Mutating a minibinder against a bacterial DUF1330 protein

The starting design was a 74-residue minibinder that met its target, a bacterial DUF1330 domain-containing protein, through two loops, its first helix and a strand. Nothing was measured in a lab: the structures were computed, and each effect was called from a model's prediction of the interface.

Target sequence: MVGRVGFGANAKQKEATMNSEDKFYMLNALWFKPDGGREKYQEYLRAAGPIVLRFGGRPLPSFKPFKAVIGKFDADLIFFVEWPSWTVFKQFMADPDYQAIVHLREEAITDSLLIRCQRLD

Starting binder: GVIIIKNQQSGNRPTVLNEDDEEDVEDFALFVAKESRSALREAFRKVKSGEKKSVDVKLKLISGRIVTYTLYRE

In one binder loop, N12 rested against target D111, while R13 lay on target W31 and L113 and formed salt bridges with D74 and D111. The binder's first helix set D27, L30 and F31 against target W86, F89, K90, M93 and L114. Binder I62, S63 and R65 met the target helix carrying V102, H103 and E106. Each mutant was built on, and compared with, the best design so far, the incumbent.

The first mutant changed I to L at position 62, a loop residue touching target V102. With this mutation, predicted binding was weakened. Leucine still reached V102, but the distant binder R13 lost its hold on target W31, L113 and its salt bridge to D111, while binder S10 and N12 picked up hydrogen bonds to D111. Isoleucine's branching may suit this loop better, though the local contacts did not explain the loss.

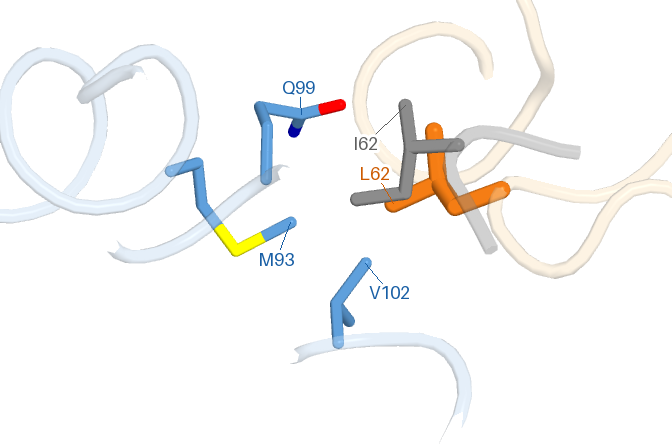
I to L at position 62 near target M93, Q99 and V102, with the old side chain gray, the new one orange and target residues blue. These views use one predicted model apiece and draw its polar contacts as dashes; the text goes by what most predictions agree on, which may be fewer bonds.

Next came L to I at position 30, in the first helix, where leucine lay against target W86 and K90. This left predicted binding about as it was. Isoleucine kept both partners and added M93, suggesting that a similar aliphatic side chain could do the same job. Leucine stayed.

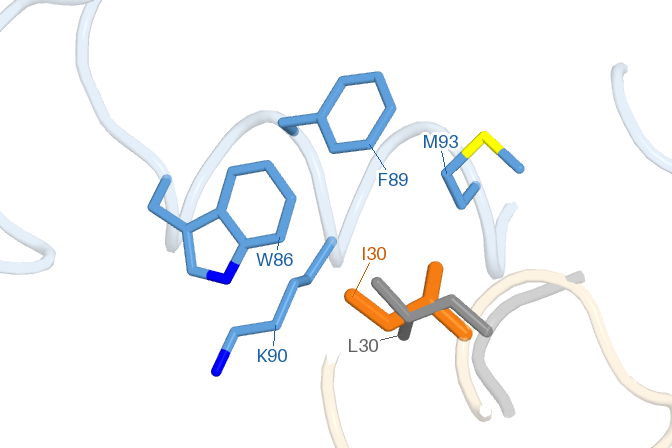
L to I at position 30, with target W86, F89, K90 and M93.

R to K at position 65 altered the strand residue that formed a salt bridge with target E106. Predicted affinity rose. Lysine kept the bridge and also lay against E106, although binder S63 lost touch with H103. The slimmer side chain probably fitted more closely while supplying the same charge. This mutant became the incumbent.

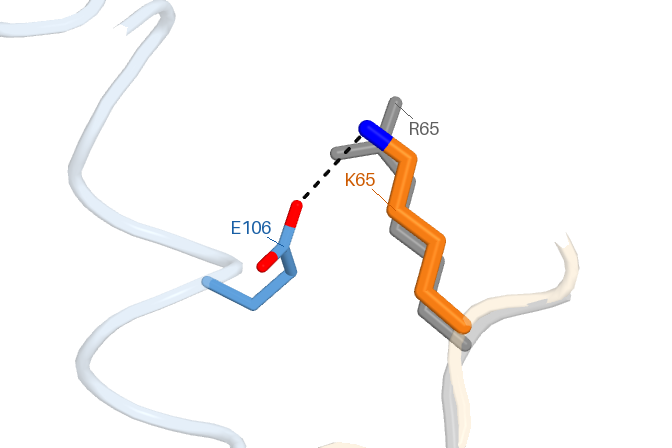
R to K at position 65, with target E106.

N to K at position 12 replaced the loop residue resting on target D111. The modelled interaction was stronger than the incumbent's. Lysine kept that contact, reached T110 and hydrogen bonded to its backbone, while binder R13 settled against D111 and S63 slipped off V102. A longer, positive side chain plausibly suited this acidic patch. K12 was carried forward.

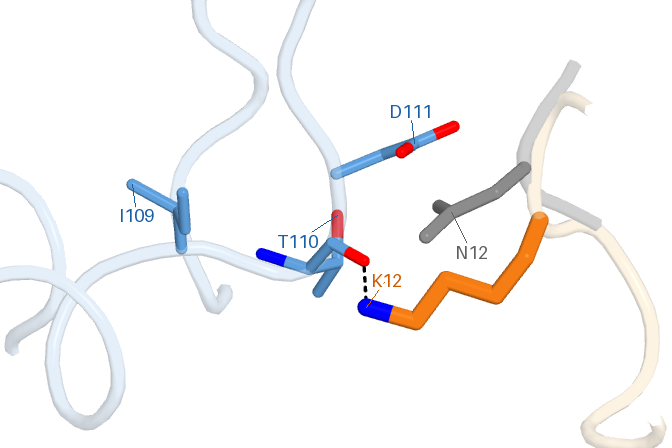
N to K at position 12, with target I109, T110 and D111.

The next mutant paired R to F at position 13 with F to R at position 31. R13 had touched target W31 and L113 and bridged to D74 and D111, and F31 had sat against F89, M93 and L114. Predicted affinity was greatly diminished. F13 retained only W31 and L113, and binder K12 swung from T110 to W31 and D74. R31 merely grazed M93. Putting a charge into a hydrophobic patch was a likely cost, but this mutant alone could not separate the two mutations.

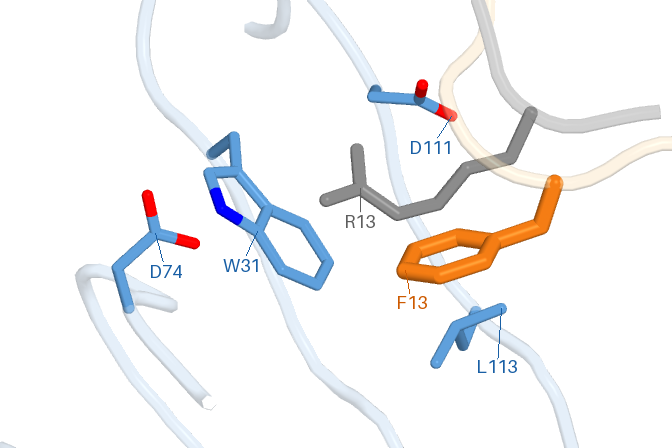
R to F at position 13, with target W31, D74, D111 and L113.

P to I at position 14 changed a loop residue with no lasting target contact. This mutant was predicted to bind worse than the incumbent. Isoleucine found no partner either, and the binder moved on the target. Its K12 traded T110 for a salt bridge with D111, and R13 left W31. Proline's rigid ring may have held its neighbors in position.

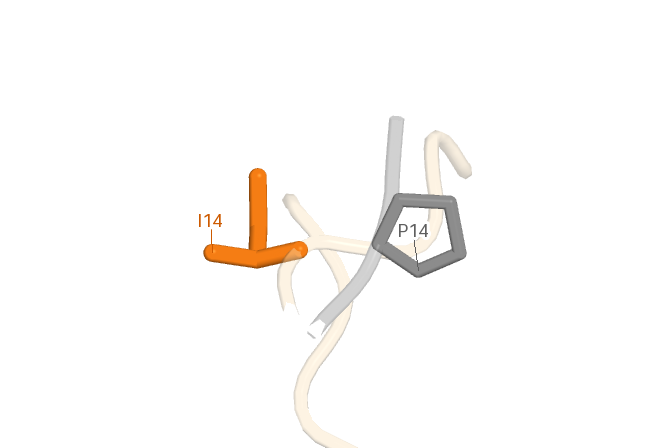
P to I at position 14, with no target residue close enough to be drawn.

F to V at position 31 came together with S to V at position 63. F31 had contacted target F89, M93 and L114, and S63 had touched E106. With both introduced, predicted binding was severely weakened. The model could not place the binder reliably, so there were no new contacts to read. Valine might have underfilled the phenylalanine's site or crowded the serine's loop, and neither mutation was tested alone.

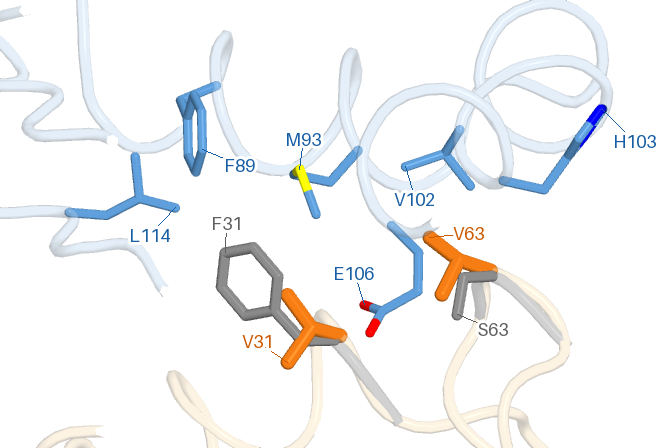
S to V at position 63 and F to V at position 31, laid onto the earlier design's pose, with target F89, M93, V102, H103, E106 and L114.

Another mutant combined S to G at position 10, which had no regular target contact, with R to F at position 13, where arginine met W31, L113, D74 and D111. The pair strengthened predicted binding. G10 stayed clear of the target, and F13 lay on W31 and L113. Binder K12 left T110, leaned on W31 and took over arginine's salt bridge to D74 and backbone hydrogen bond to D111.

The loop seemed to divide the work, with a ring for the hydrophobic surface and lysine for the acidic one. Glycine may have eased that arrangement, so neither mutation could take sole credit. The result also pointed to R31 as the likelier problem in the earlier pairing with F13. Both G10 and F13 joined the incumbent.

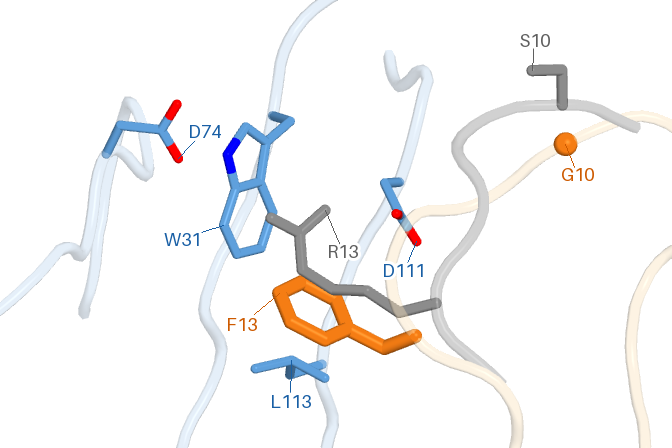
R to F at position 13 and S to G at position 10, with target W31, D74, D111 and L113.

L to F at position 61 changed a strand residue that only brushed target E106. Predicted affinity fell sharply. Phenylalanine made no consistent target contact, and so small a change at the interface did not explain the drop. The ring may have disturbed the binder's own packing.

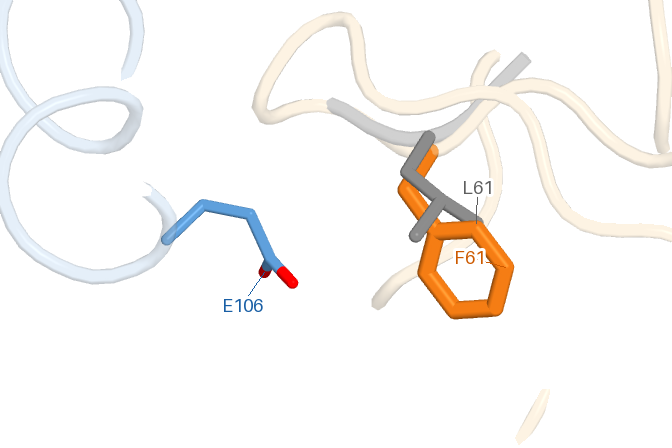
L to F at position 61, with target E106.

D to S at position 27 was then paired with I to F at position 62. D27, in the first helix, had touched and hydrogen bonded to target W86, and I62 had met V102. The modelled interaction was weaker than the incumbent's. S27 still touched W86 without the hydrogen bond, and F62 spread across Q99, V102 and E106 as the binder repositioned. New hydrogen bonds formed, from binder E23 to W86 and from F62's backbone and S63 to E106, but binder K65 lost E106 entirely. The additions apparently did not repay the lost salt bridge and altered fit.

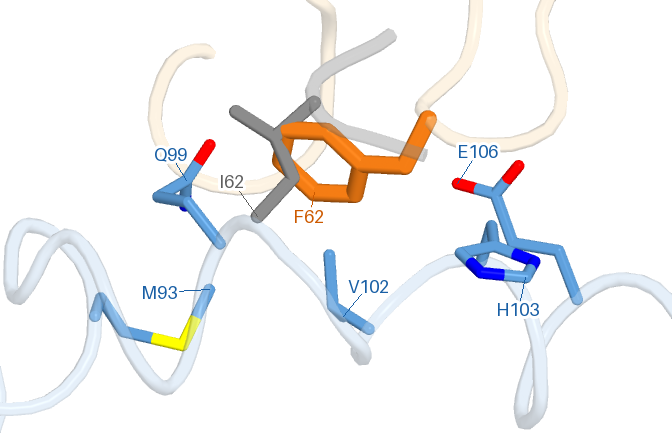
I to F at position 62, with target M93, Q99, V102, H103 and E106.

K to F at position 12 replaced the lysine that touched target W31 and D111 and paired with D74. Predicted affinity was diminished. Phenylalanine kept W31, D111 and the backbone hydrogen bond, and added T110, but could not form the salt bridge. With arginine gone from position 13, the loop probably needed this positive charge.

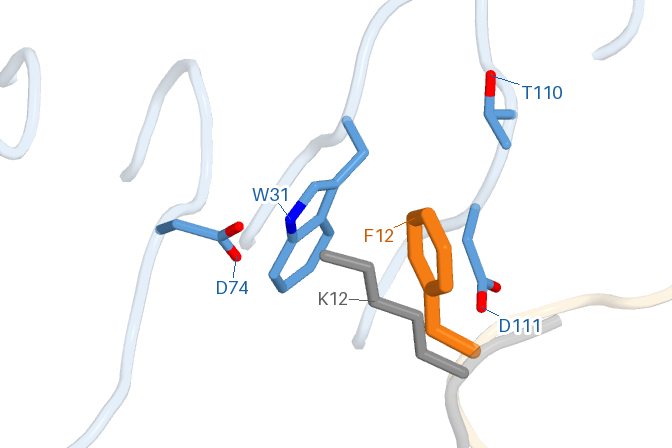
K to F at position 12, with target W31, D74, T110 and D111.

D to E at position 27 came with L to P at position 61, changing the hydrogen bond partner of target W86 and the leucine that skimmed E106. This mutant was predicted to bind far worse, and no dependable bound arrangement emerged. Proline lacks the backbone NH that strands pair through, making it a natural suspect, but the glutamate's share was unknown.

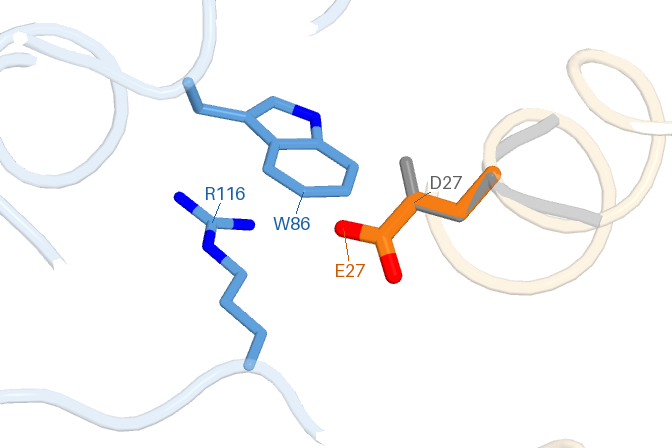
D to E at position 27, laid onto the earlier design's pose, with target W86 and R116.

L to Y at position 30 revisited the leucine lying against target W86 and K90. With tyrosine there, predicted binding was greatly weakened. Only the K90 contact remained, suggesting that the large, flat ring could not nestle against W86 as leucine had.

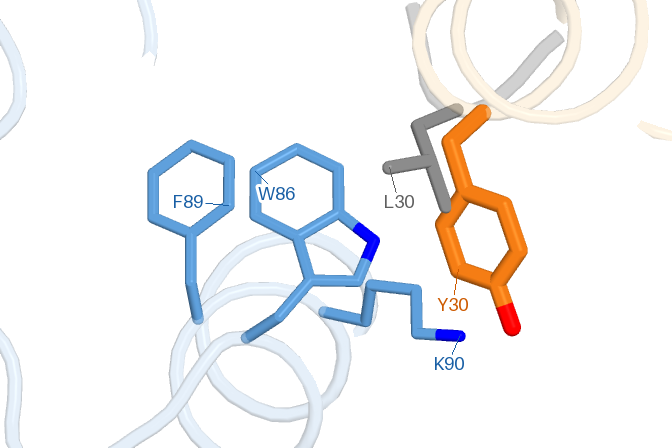
L to Y at position 30, with target W86, F89 and K90.

L to F at position 30 replaced the same leucine with a ring lacking the hydroxyl. This also weakened predicted binding greatly. Phenylalanine touched K90 and A94 but missed W86, and the binder sat differently. Its D27 gained a salt bridge with K90, but F31 lost target L114 and I62 lost V102. Ring shape, more than the hydroxyl, looked like the trouble.

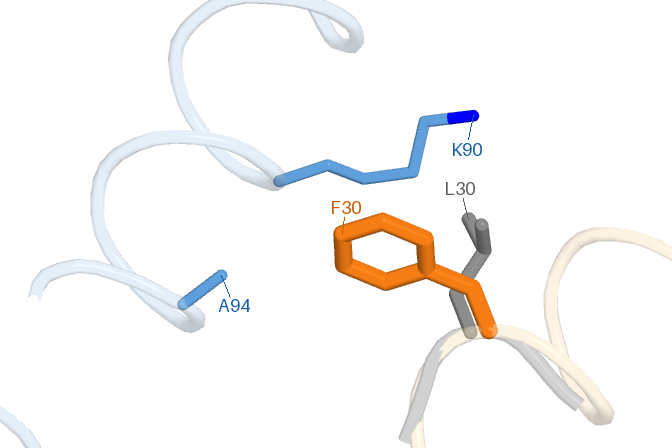
L to F at position 30, with the old binder laid onto the new pose and target K90 and A94 drawn.

L to A at position 30 trimmed that partner of W86 and K90 to a methyl group. Predicted affinity fell steeply. Alanine touched only K90, binder I62 moved from V102 to M93, and D27 paired with target R116. All three substitutions here that lost W86 fared badly, whereas isoleucine kept it and held level, so reaching W86 probably mattered most.

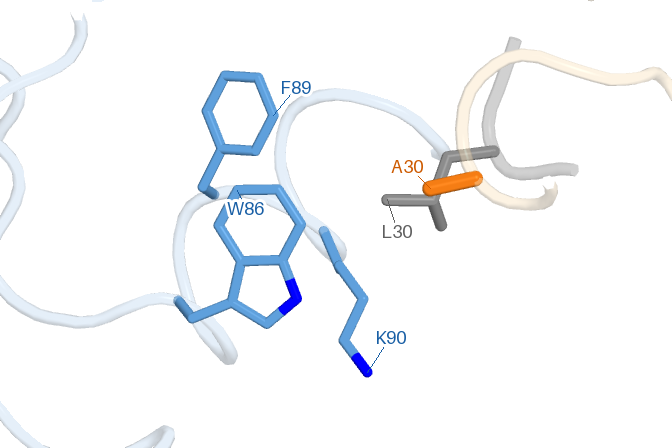
L to A at position 30, with target W86, F89 and K90.

D to S at position 27 was also tried alone, replacing the aspartate hydrogen bonded to target W86. The modelled interaction was about as strong as the incumbent's. Serine scarcely reached W86, while binder L30 gained contact with F89. The hydrogen bond thus seemed dispensable, which implicated F62 in the earlier double mutant. D27 stayed.

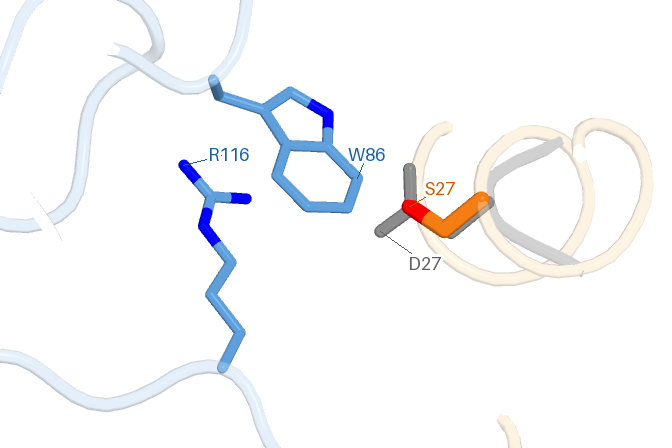
D to S at position 27, with target W86 and R116.

The best design overall carried S to G at position 10, N to K at 12, R to F at 13 and R to K at 65. It was predicted to bind far better than the start, with a confidently modelled interface.

Final binder: GVIIIKNQQGGKFPTVLNEDDEEDVEDFALFVAKESRSALREAFRKVKSGEKKSVDVKLKLISGKIVTYTLYRE

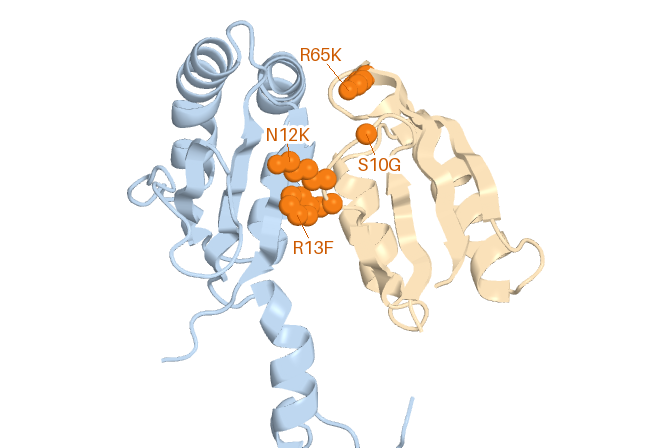
The final complex, with the target pale blue, the binder pale orange and side chains that differ from the start as orange spheres.

For this target, the predictions favored a binder loop with lysine at 12 facing target D74 and D111, and phenylalanine at 13 on W31 and L113, alongside G10 and P14. On the binder's helix, they favored a medium aliphatic side chain at 30 against W86 and K90, and keeping phenylalanine at 31 against F89, M93 and L114, though 31 was never changed alone. Position 27 accepted aspartate or serine. Opposite target V102 and E106, they favored isoleucine at 62 and lysine at 65, with L61 and S63 retained. They argued against rings or alanine at 30, losing the charge at 12, replacing P14 or L61, and leucine or phenylalanine at 62. Extra contacts did not make up for losing the fit against W86 or the salt bridges to D74 and E106.